# Sequence changes in a nanobody against an Actinomycetes ABM domain-containing protein

Target, an ABM domain-containing protein from Actinomycetes: MTTNQNTNQNTDGAGSDEPVALYGFLTPKDGHREQLRELLASLVEPSRSHRGSLVYRLQEQEDGRFFLYELWASRAELALHHGTAVLKDVLARLPEHLAGAPEAYEGRLVGE

Starting binder, a 124-residue nanobody (VHH): QVQLQESGGGLVQPGSSLRLSCAASGFRFDVYGMHWVRQAPGKGPEWVSSISGNGATINYATSVKGRFSISRDNPSKTLYLQMNSLRPEDSAVYYCAAQYAWQFGPGAGNLAYRGQGTQVTVSS

The site on the target combines strand residues (V20 to L26, L68, E70, E103, A104 and E106), helical residues between R75 and E96, and loop residues K29 and L98 to P102. Numbering runs sequentially along each chain and follows no antibody scheme. All structures and binding outcomes here are computed predictions, with no experiment behind them.

Each round makes one or more changes to the running best, which is initially the starting binder.

## Round 1: N54→L + N59→P + P106→D

The binder with N54→L + N59→P + P106→D is predicted to be a weaker hit than the running best. CDR2 loses two polar amides, and CDR3 trades a rigid proline for an acid. Neither binder can be placed reliably on the target, so contacts cannot explain the difference. The starting binder stays.

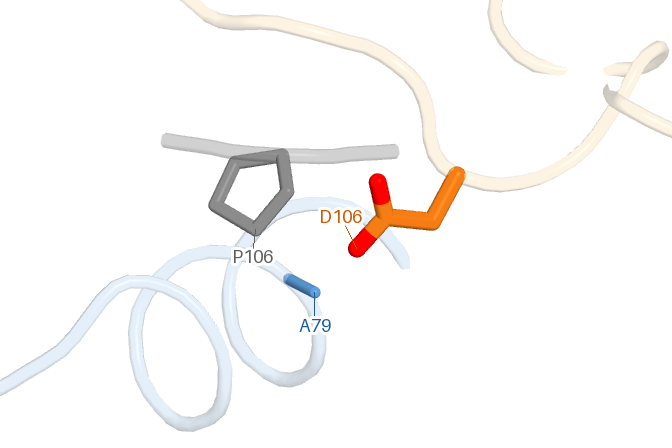
P106→D near target A79, with the old binder laid onto the new pose; the old side chain is gray, the new one orange and target residues blue. Here and below, any dashes link polar atoms that lie close in one sampled model; only those that persist from model to model count as bonds in the text.

## Round 2: F104→N + G109→Y + N110→M

Versus the running best, F104→N + G109→Y + N110→M is predicted to bind worse. Within CDR3, position 104 turns polar, 109 gains a large ring and 110 turns hydrophobic. The binding mode remains uncertain, leaving no contacts to compare, and the changes are dropped.

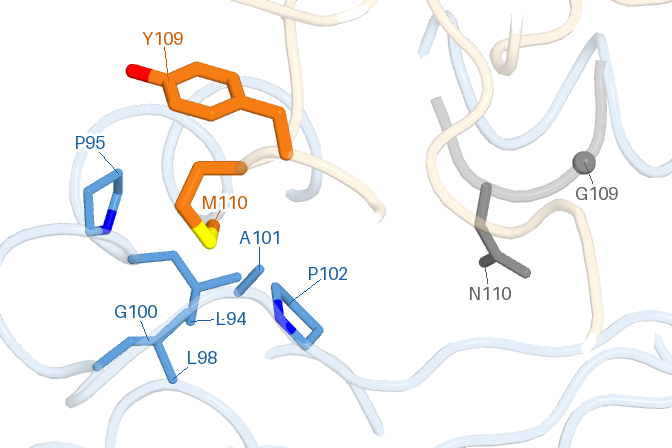
N110→M and G109→Y near target L94, P95, L98 and P102, with the old binder laid onto the new pose.

## Round 3: A101→V

With the running best as reference, A101→V is computed to be better. The binder now takes up a defined position, with V101 of CDR3 resting against target P95 and P102. Valine's branched side chain offers more nonpolar surface than alanine's methyl group, which probably suits these proline rings. The change is carried forward.

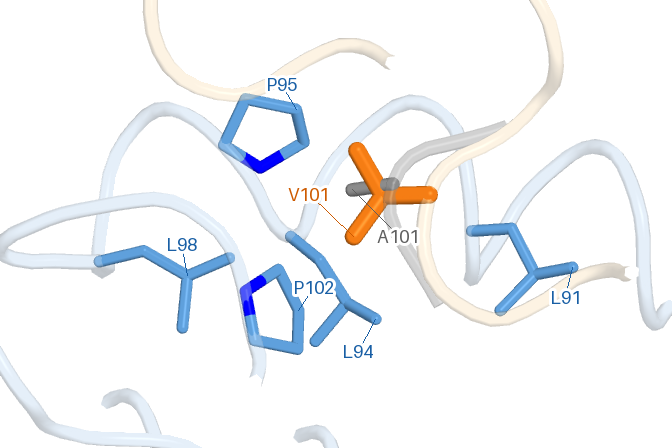
A101→V among target L91, L94, P95, L98 and P102.

## Round 4: V31→F

V31→F leaves the predicted stability of the complex about unchanged. In CDR1, phenylalanine meets target P95, G100 and A101, just as valine does. The binder shifts, so that its F104 gains contact with target E106 while its R28 stops packing against target P95. The gain and loss may offset each other, and the running best keeps valine.

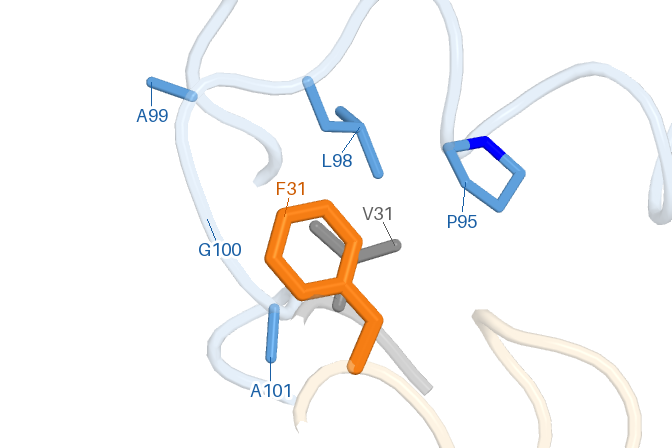
V31→F beside target P95 and L98 to A101.

## Round 5: N54→K

The binder with N54→K is predicted to be a far weaker hit than the running best. N54 in CDR2 only grazes target T2 and A101, yet with lysine the binder has no dependable placement. A longer, charged side chain may be hard to accommodate here, though such light contacts do not explain so large a loss. Asparagine stays.

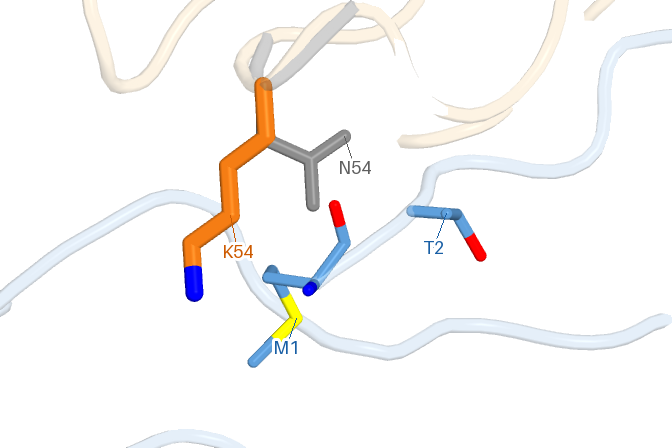
N54→K near target M1 and T2, with the variant laid onto the earlier pose.

## Round 6: Q103→G

Versus the running best, Q103→G is predicted to bind better. The CDR3 glutamine lies against target H82 and L91, whereas glycine only brushes target L22 and H82. As the pose adjusts, however, the neighbouring binder residue F104 gains packing against target V20, L78 and E106. Removing a side chain plausibly gives the loop the room or flexibility to seat that ring. The change is kept.

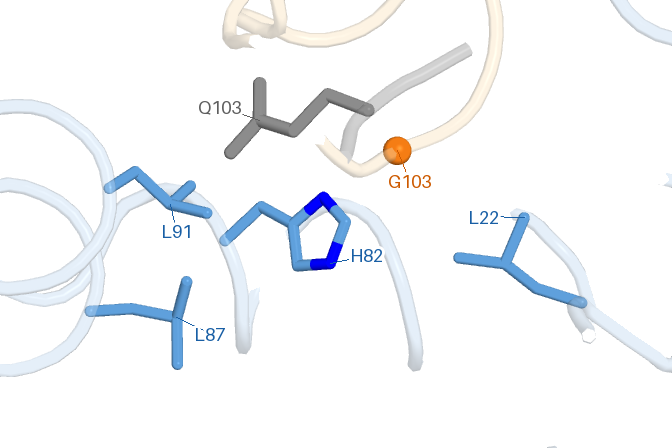
Q103→G with target L22, H82, L87 and L91.

## Round 7: G33→T + Y100→D + L111→F

Against the running best, G33→T + Y100→D + L111→F is computed to be better. In CDR1, T33 makes a faint contact with target T2, where glycine has no steady partner. In CDR3, Y100 lies against target K88 and L91, and the smaller aspartate keeps only the L91 contact. Binder position 111 has no consistent contact before or after. The pose moves, but the contacts do not reveal which change helps. All three are carried forward.

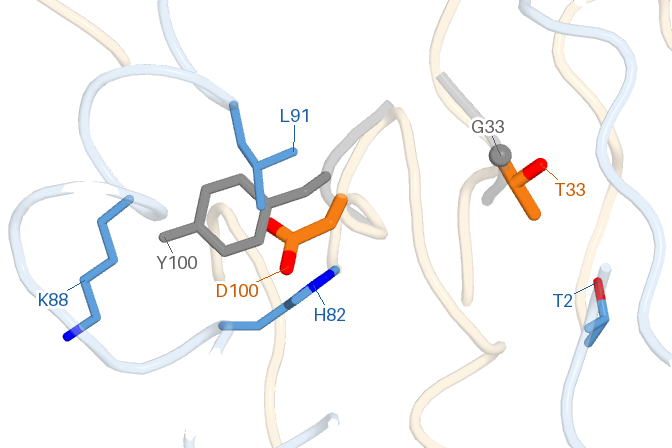
Y100→D and G33→T with target T2, H82, K88 and L91.

## Round 8: S50→T + V101→F + W102→L

S50→T + V101→F + W102→L is predicted to destabilize the complex greatly. In the running best, W102 of CDR3 nestles against target L22, Y23, G24, L26, L68, P102 and A104 and hydrogen-bonds to target E70. Binder V101 meets target P95 and P102, while S50 in CDR2 has no steady partner.

The variant has no well-defined binding mode and is dropped. Leucine can supply neither tryptophan's broad ring nor its hydrogen bond, and phenylalanine may crowd the prolines, but these effects are not separated.

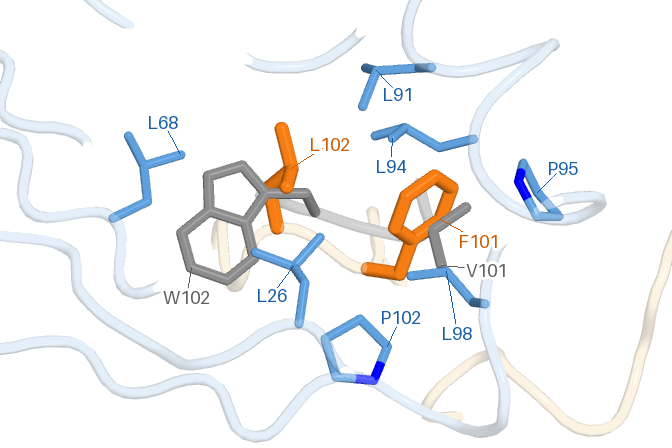
W102→L and V101→F with target L26, L68, L94, P95 and P102.

## Round 9: R28→K

The binder with R28→K is predicted to be a far weaker hit than the running best. Although close to the like charge of target K29, R28 in CDR1 rests on target P95 and hydrogen-bonds to the backbone of P95, L98 and A99. Lysine instead contacts target E103 in a shifted pose, and binder V31 loses target A101. In this design, the arginine's hydrogen bonds may hold CDR1 in place. The change is not adopted.

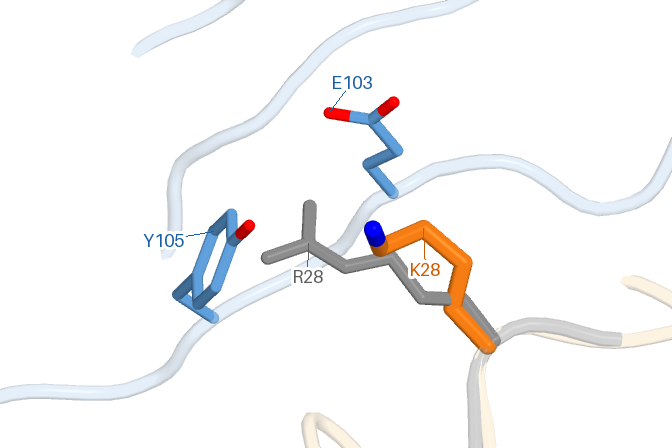
R28→K near target E103 and Y105, with the old binder laid onto the new pose.

## Round 10: R28→W + T33→H + G105→H

Versus the running best, R28→W + T33→H + G105→H is predicted to bind far worse. Tryptophan replaces the arginine that bonds to the target backbone. Histidines replace T33 in CDR1, which skims target T2, and G105 in CDR3, which skims target T3 and E106. The variant cannot be positioned with confidence, perhaps because of added bulk at any of the three sites, and is discarded.

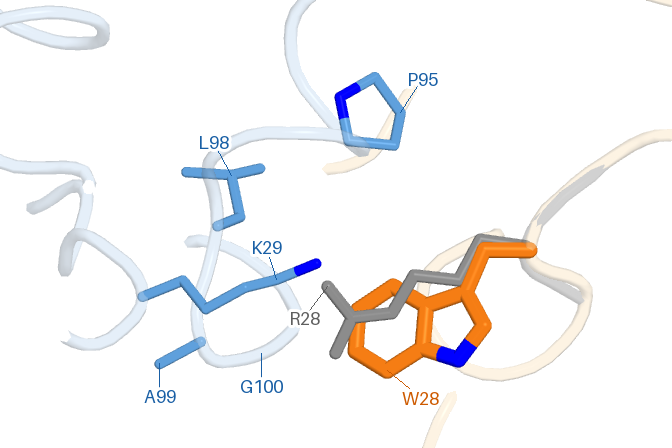
R28→W near target K29, P95, L98 and A99, with the variant laid onto the earlier pose.

## Round 11: R28→K + V31→F + G53→A

Compared with the running best, R28→K + V31→F + G53→A is computed to be better. The pose shifts, and binder K28, still near target K29, gives up arginine's backbone bonds and lies against target P95 and E96. Binder F31 keeps target P95 and G100 and exchanges A101 for L98 and A99. In CDR2, A53 lightly meets target A101, where glycine has no regular contact.

Alone, R28→K is strongly unfavorable, and V31→F is neutral in an earlier design, so their effects appear to depend on context. The ring may take over the loop surface that arginine vacates, although the alanine could also contribute. All three changes are kept.

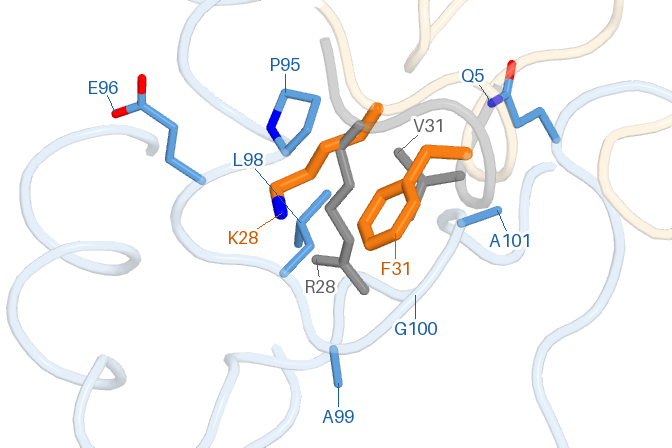
V31→F and R28→K with target Q5, P95, E96 and L98 to A101.

## Round 12: Y113→F

Y113→F greatly destabilizes the modelled complex. The CDR3 tyrosine makes only marginal contact with target A92. Phenylalanine makes no steady contact, and the binder shifts. The missing hydroxyl may help shape CDR3, but the interface contacts do not account for the size of the effect. Tyrosine is retained.

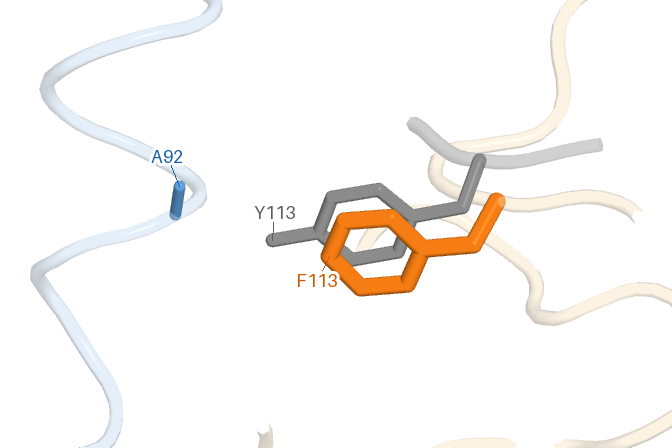
Y113→F beside target A92.

## Round 13: S52→A + V101→M + G109→R

The binder with S52→A + V101→M + G109→R is predicted to be a far weaker hit than the running best. Methionine keeps valine's contacts with target P95 and P102 but swaps L94 for L98. In CDR3, G109 grazes target A79, whereas arginine forms a salt bridge with target D12. Position 52 in CDR2 has no steady partner either way.

In the altered pose, binder F31 loses target A99 and binder F104 loses target R75. The salt bridge apparently does not make up for the disturbed packing, and the set is dropped.

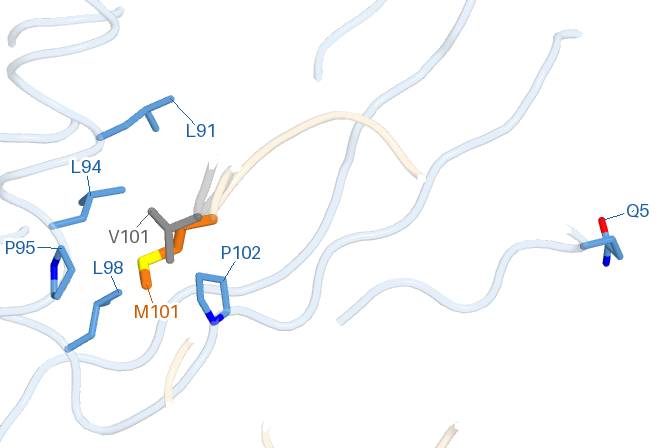
V101→M among target L91, L94, P95, L98 and P102.

## Round 14: F31→H

Versus the running best, F31→H is predicted to bind far worse. The CDR1 phenylalanine covers target P95, L98, A99 and G100, and with histidine no reliable pose remains. A smaller, more polar ring is probably a poor match for this nonpolar stretch. Phenylalanine stays.

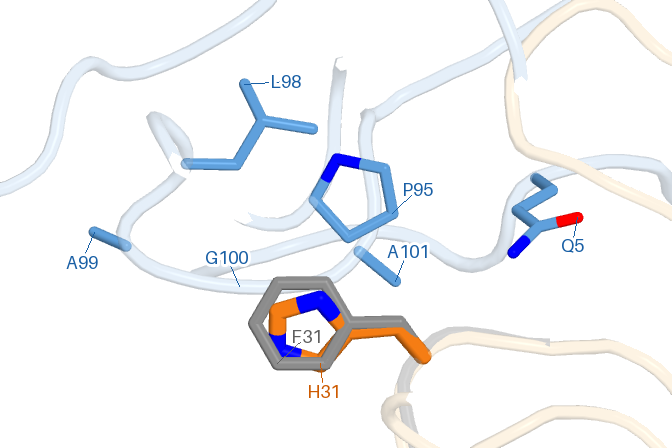
F31→H near target P95 and L98 to A101, with the variant laid onto the earlier pose.

## Round 15: S50→L + F104→Y + N110→F

With the running best as reference, S50→L + F104→Y + N110→F is computed to be worse. Binder F104 contacts target V20, A21, L22, R75, L78 and E106. In a shifted pose, tyrosine keeps only R75 and E106 of these, hydrogen-bonding to both. Binder position 110 trades a hydrogen bond to the backbone of target A79 for packing against target L78, A79 and H82, and L50 in CDR2 just reaches target T2.

The tyrosine's hydroxyl may draw the ring away from its hydrophobic partners, though that change is not isolated. None of the three is kept.

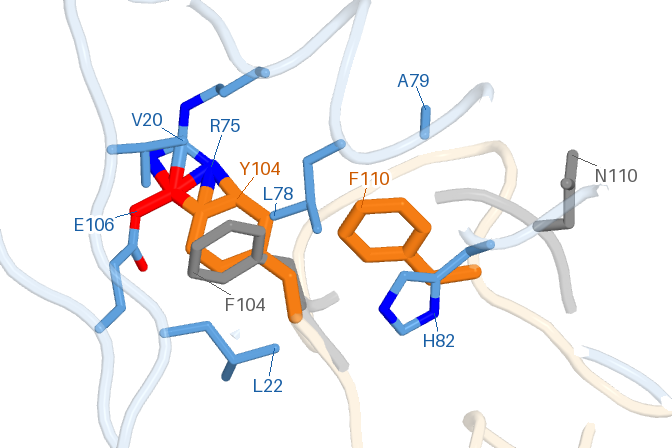
F104→Y and N110→F with target V20, L22, R75, L78, A79, H82 and E106.

## Round 16: K28→D + F104→M + P106→I

K28→D + F104→M + P106→I is predicted to destabilize the complex. Aspartate removes the like-charge pairing with target K29 and keeps target P95, but loses E96. Methionine retains only target L22 and E106 from phenylalanine's contacts. In CDR3, I106 gains a glancing contact with target T7, and V101 loses target L94. Thinner packing across several positions is a plausible cause, and the running best stands.

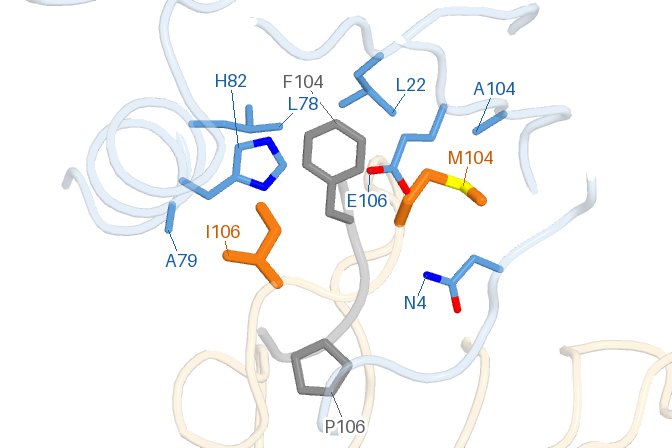
F104→M and P106→I with target L22, L78, H82 and E106.

## Round 17: F31→L + Y32→H + W102→Y

The binder with F31→L + Y32→H + W102→Y is predicted to be a far weaker hit than the running best. In CDR1, F31 and Y32 both lean on target P95, while W102 in CDR3 lies across the target's strands and bonds to its E70. With all three made smaller, the binder has no clear placement. The replacements may leave these surfaces underfilled, but their individual shares are unknown. The set is discarded.

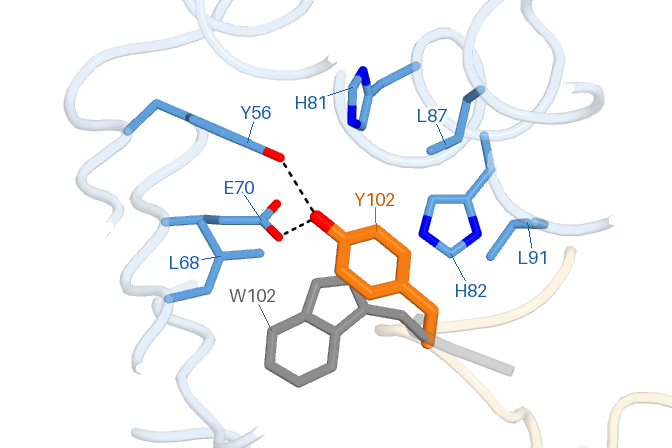
W102→Y with target Y56, L68, E70, H81, H82, L87 and L91.

## Round 18: Y113→N

Versus the running best, Y113→N is predicted to bind far worse. The tyrosine has only slight contact with target A92, yet asparagine leaves the pose unresolved. Since neither a plain ring nor a small polar group substitutes for it, the binder may need ring and hydroxyl together to support CDR3. Tyrosine stays.

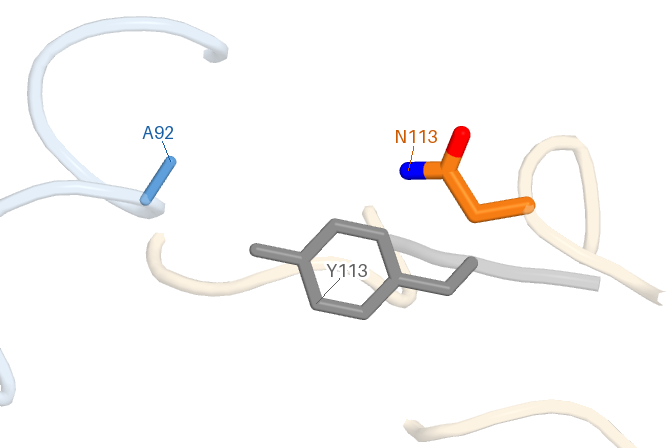
Y113→N near target A92, with the variant laid onto the earlier pose.

## The resulting design

The overall best is the round 11 design, carrying R28→K + V31→F + G33→T + G53→A + Y100→D + A101→V + Q103→G + L111→F. It is predicted to bind far better than the starting binder, with moderate confidence in the modelled interface.

Final sequence: QVQLQESGGGLVQPGSSLRLSCAASGFKFDFYTMHWVRQAPGKGPEWVSSISANGATINYATSVKGRFSISRDNPSKTLYLQMNSLRPEDSAVYYCAAQDVWGFGPGAGNFAYRGQGTQVTVSS

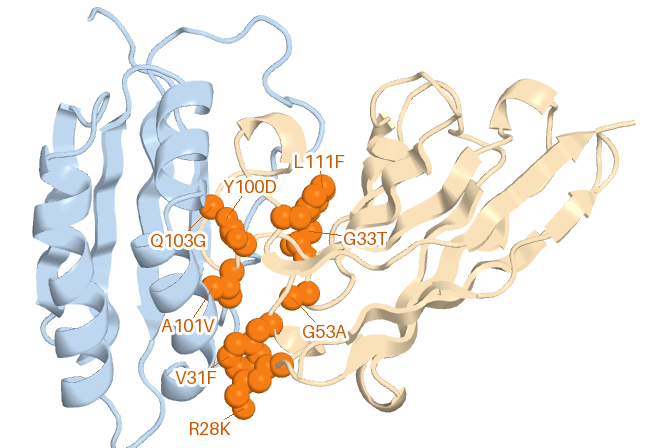
The whole final complex, with the target pale blue, the binder pale orange and side chains that differ from the start as orange spheres.

## What the target wants from a binder

The predictions favor a largely hydrophobic interface led by CDR3. Binder W102 supplies a broad ring against the target's strands and a hydrogen bond to target E70. Binder F104 places a nonpolar ring against target V20, L22 and L78, apparently helped by glycine at binder position 103. The compact binder V101 fits against target L94, P95 and P102. Binder D100 and N110 add hydrogen bonds to target H82 and the backbone of target A79, respectively, though neither is tested alone.

In CDR1, the favored arrangement gathers K28, F31 and Y32 around target P95. Lysine at 28 is favored only in the company of binder F31 and A53; without them, arginine is preferred.

The predictions argue against histidine at binder position 31, lysine at 54, and phenylalanine or asparagine at 113, even though N54 and Y113 make little direct contact. Sets of changes that enlarge binder V101 or replace W102 or F104 also fare worse, including those that gain a salt bridge or hydrogen bonds while losing existing packing.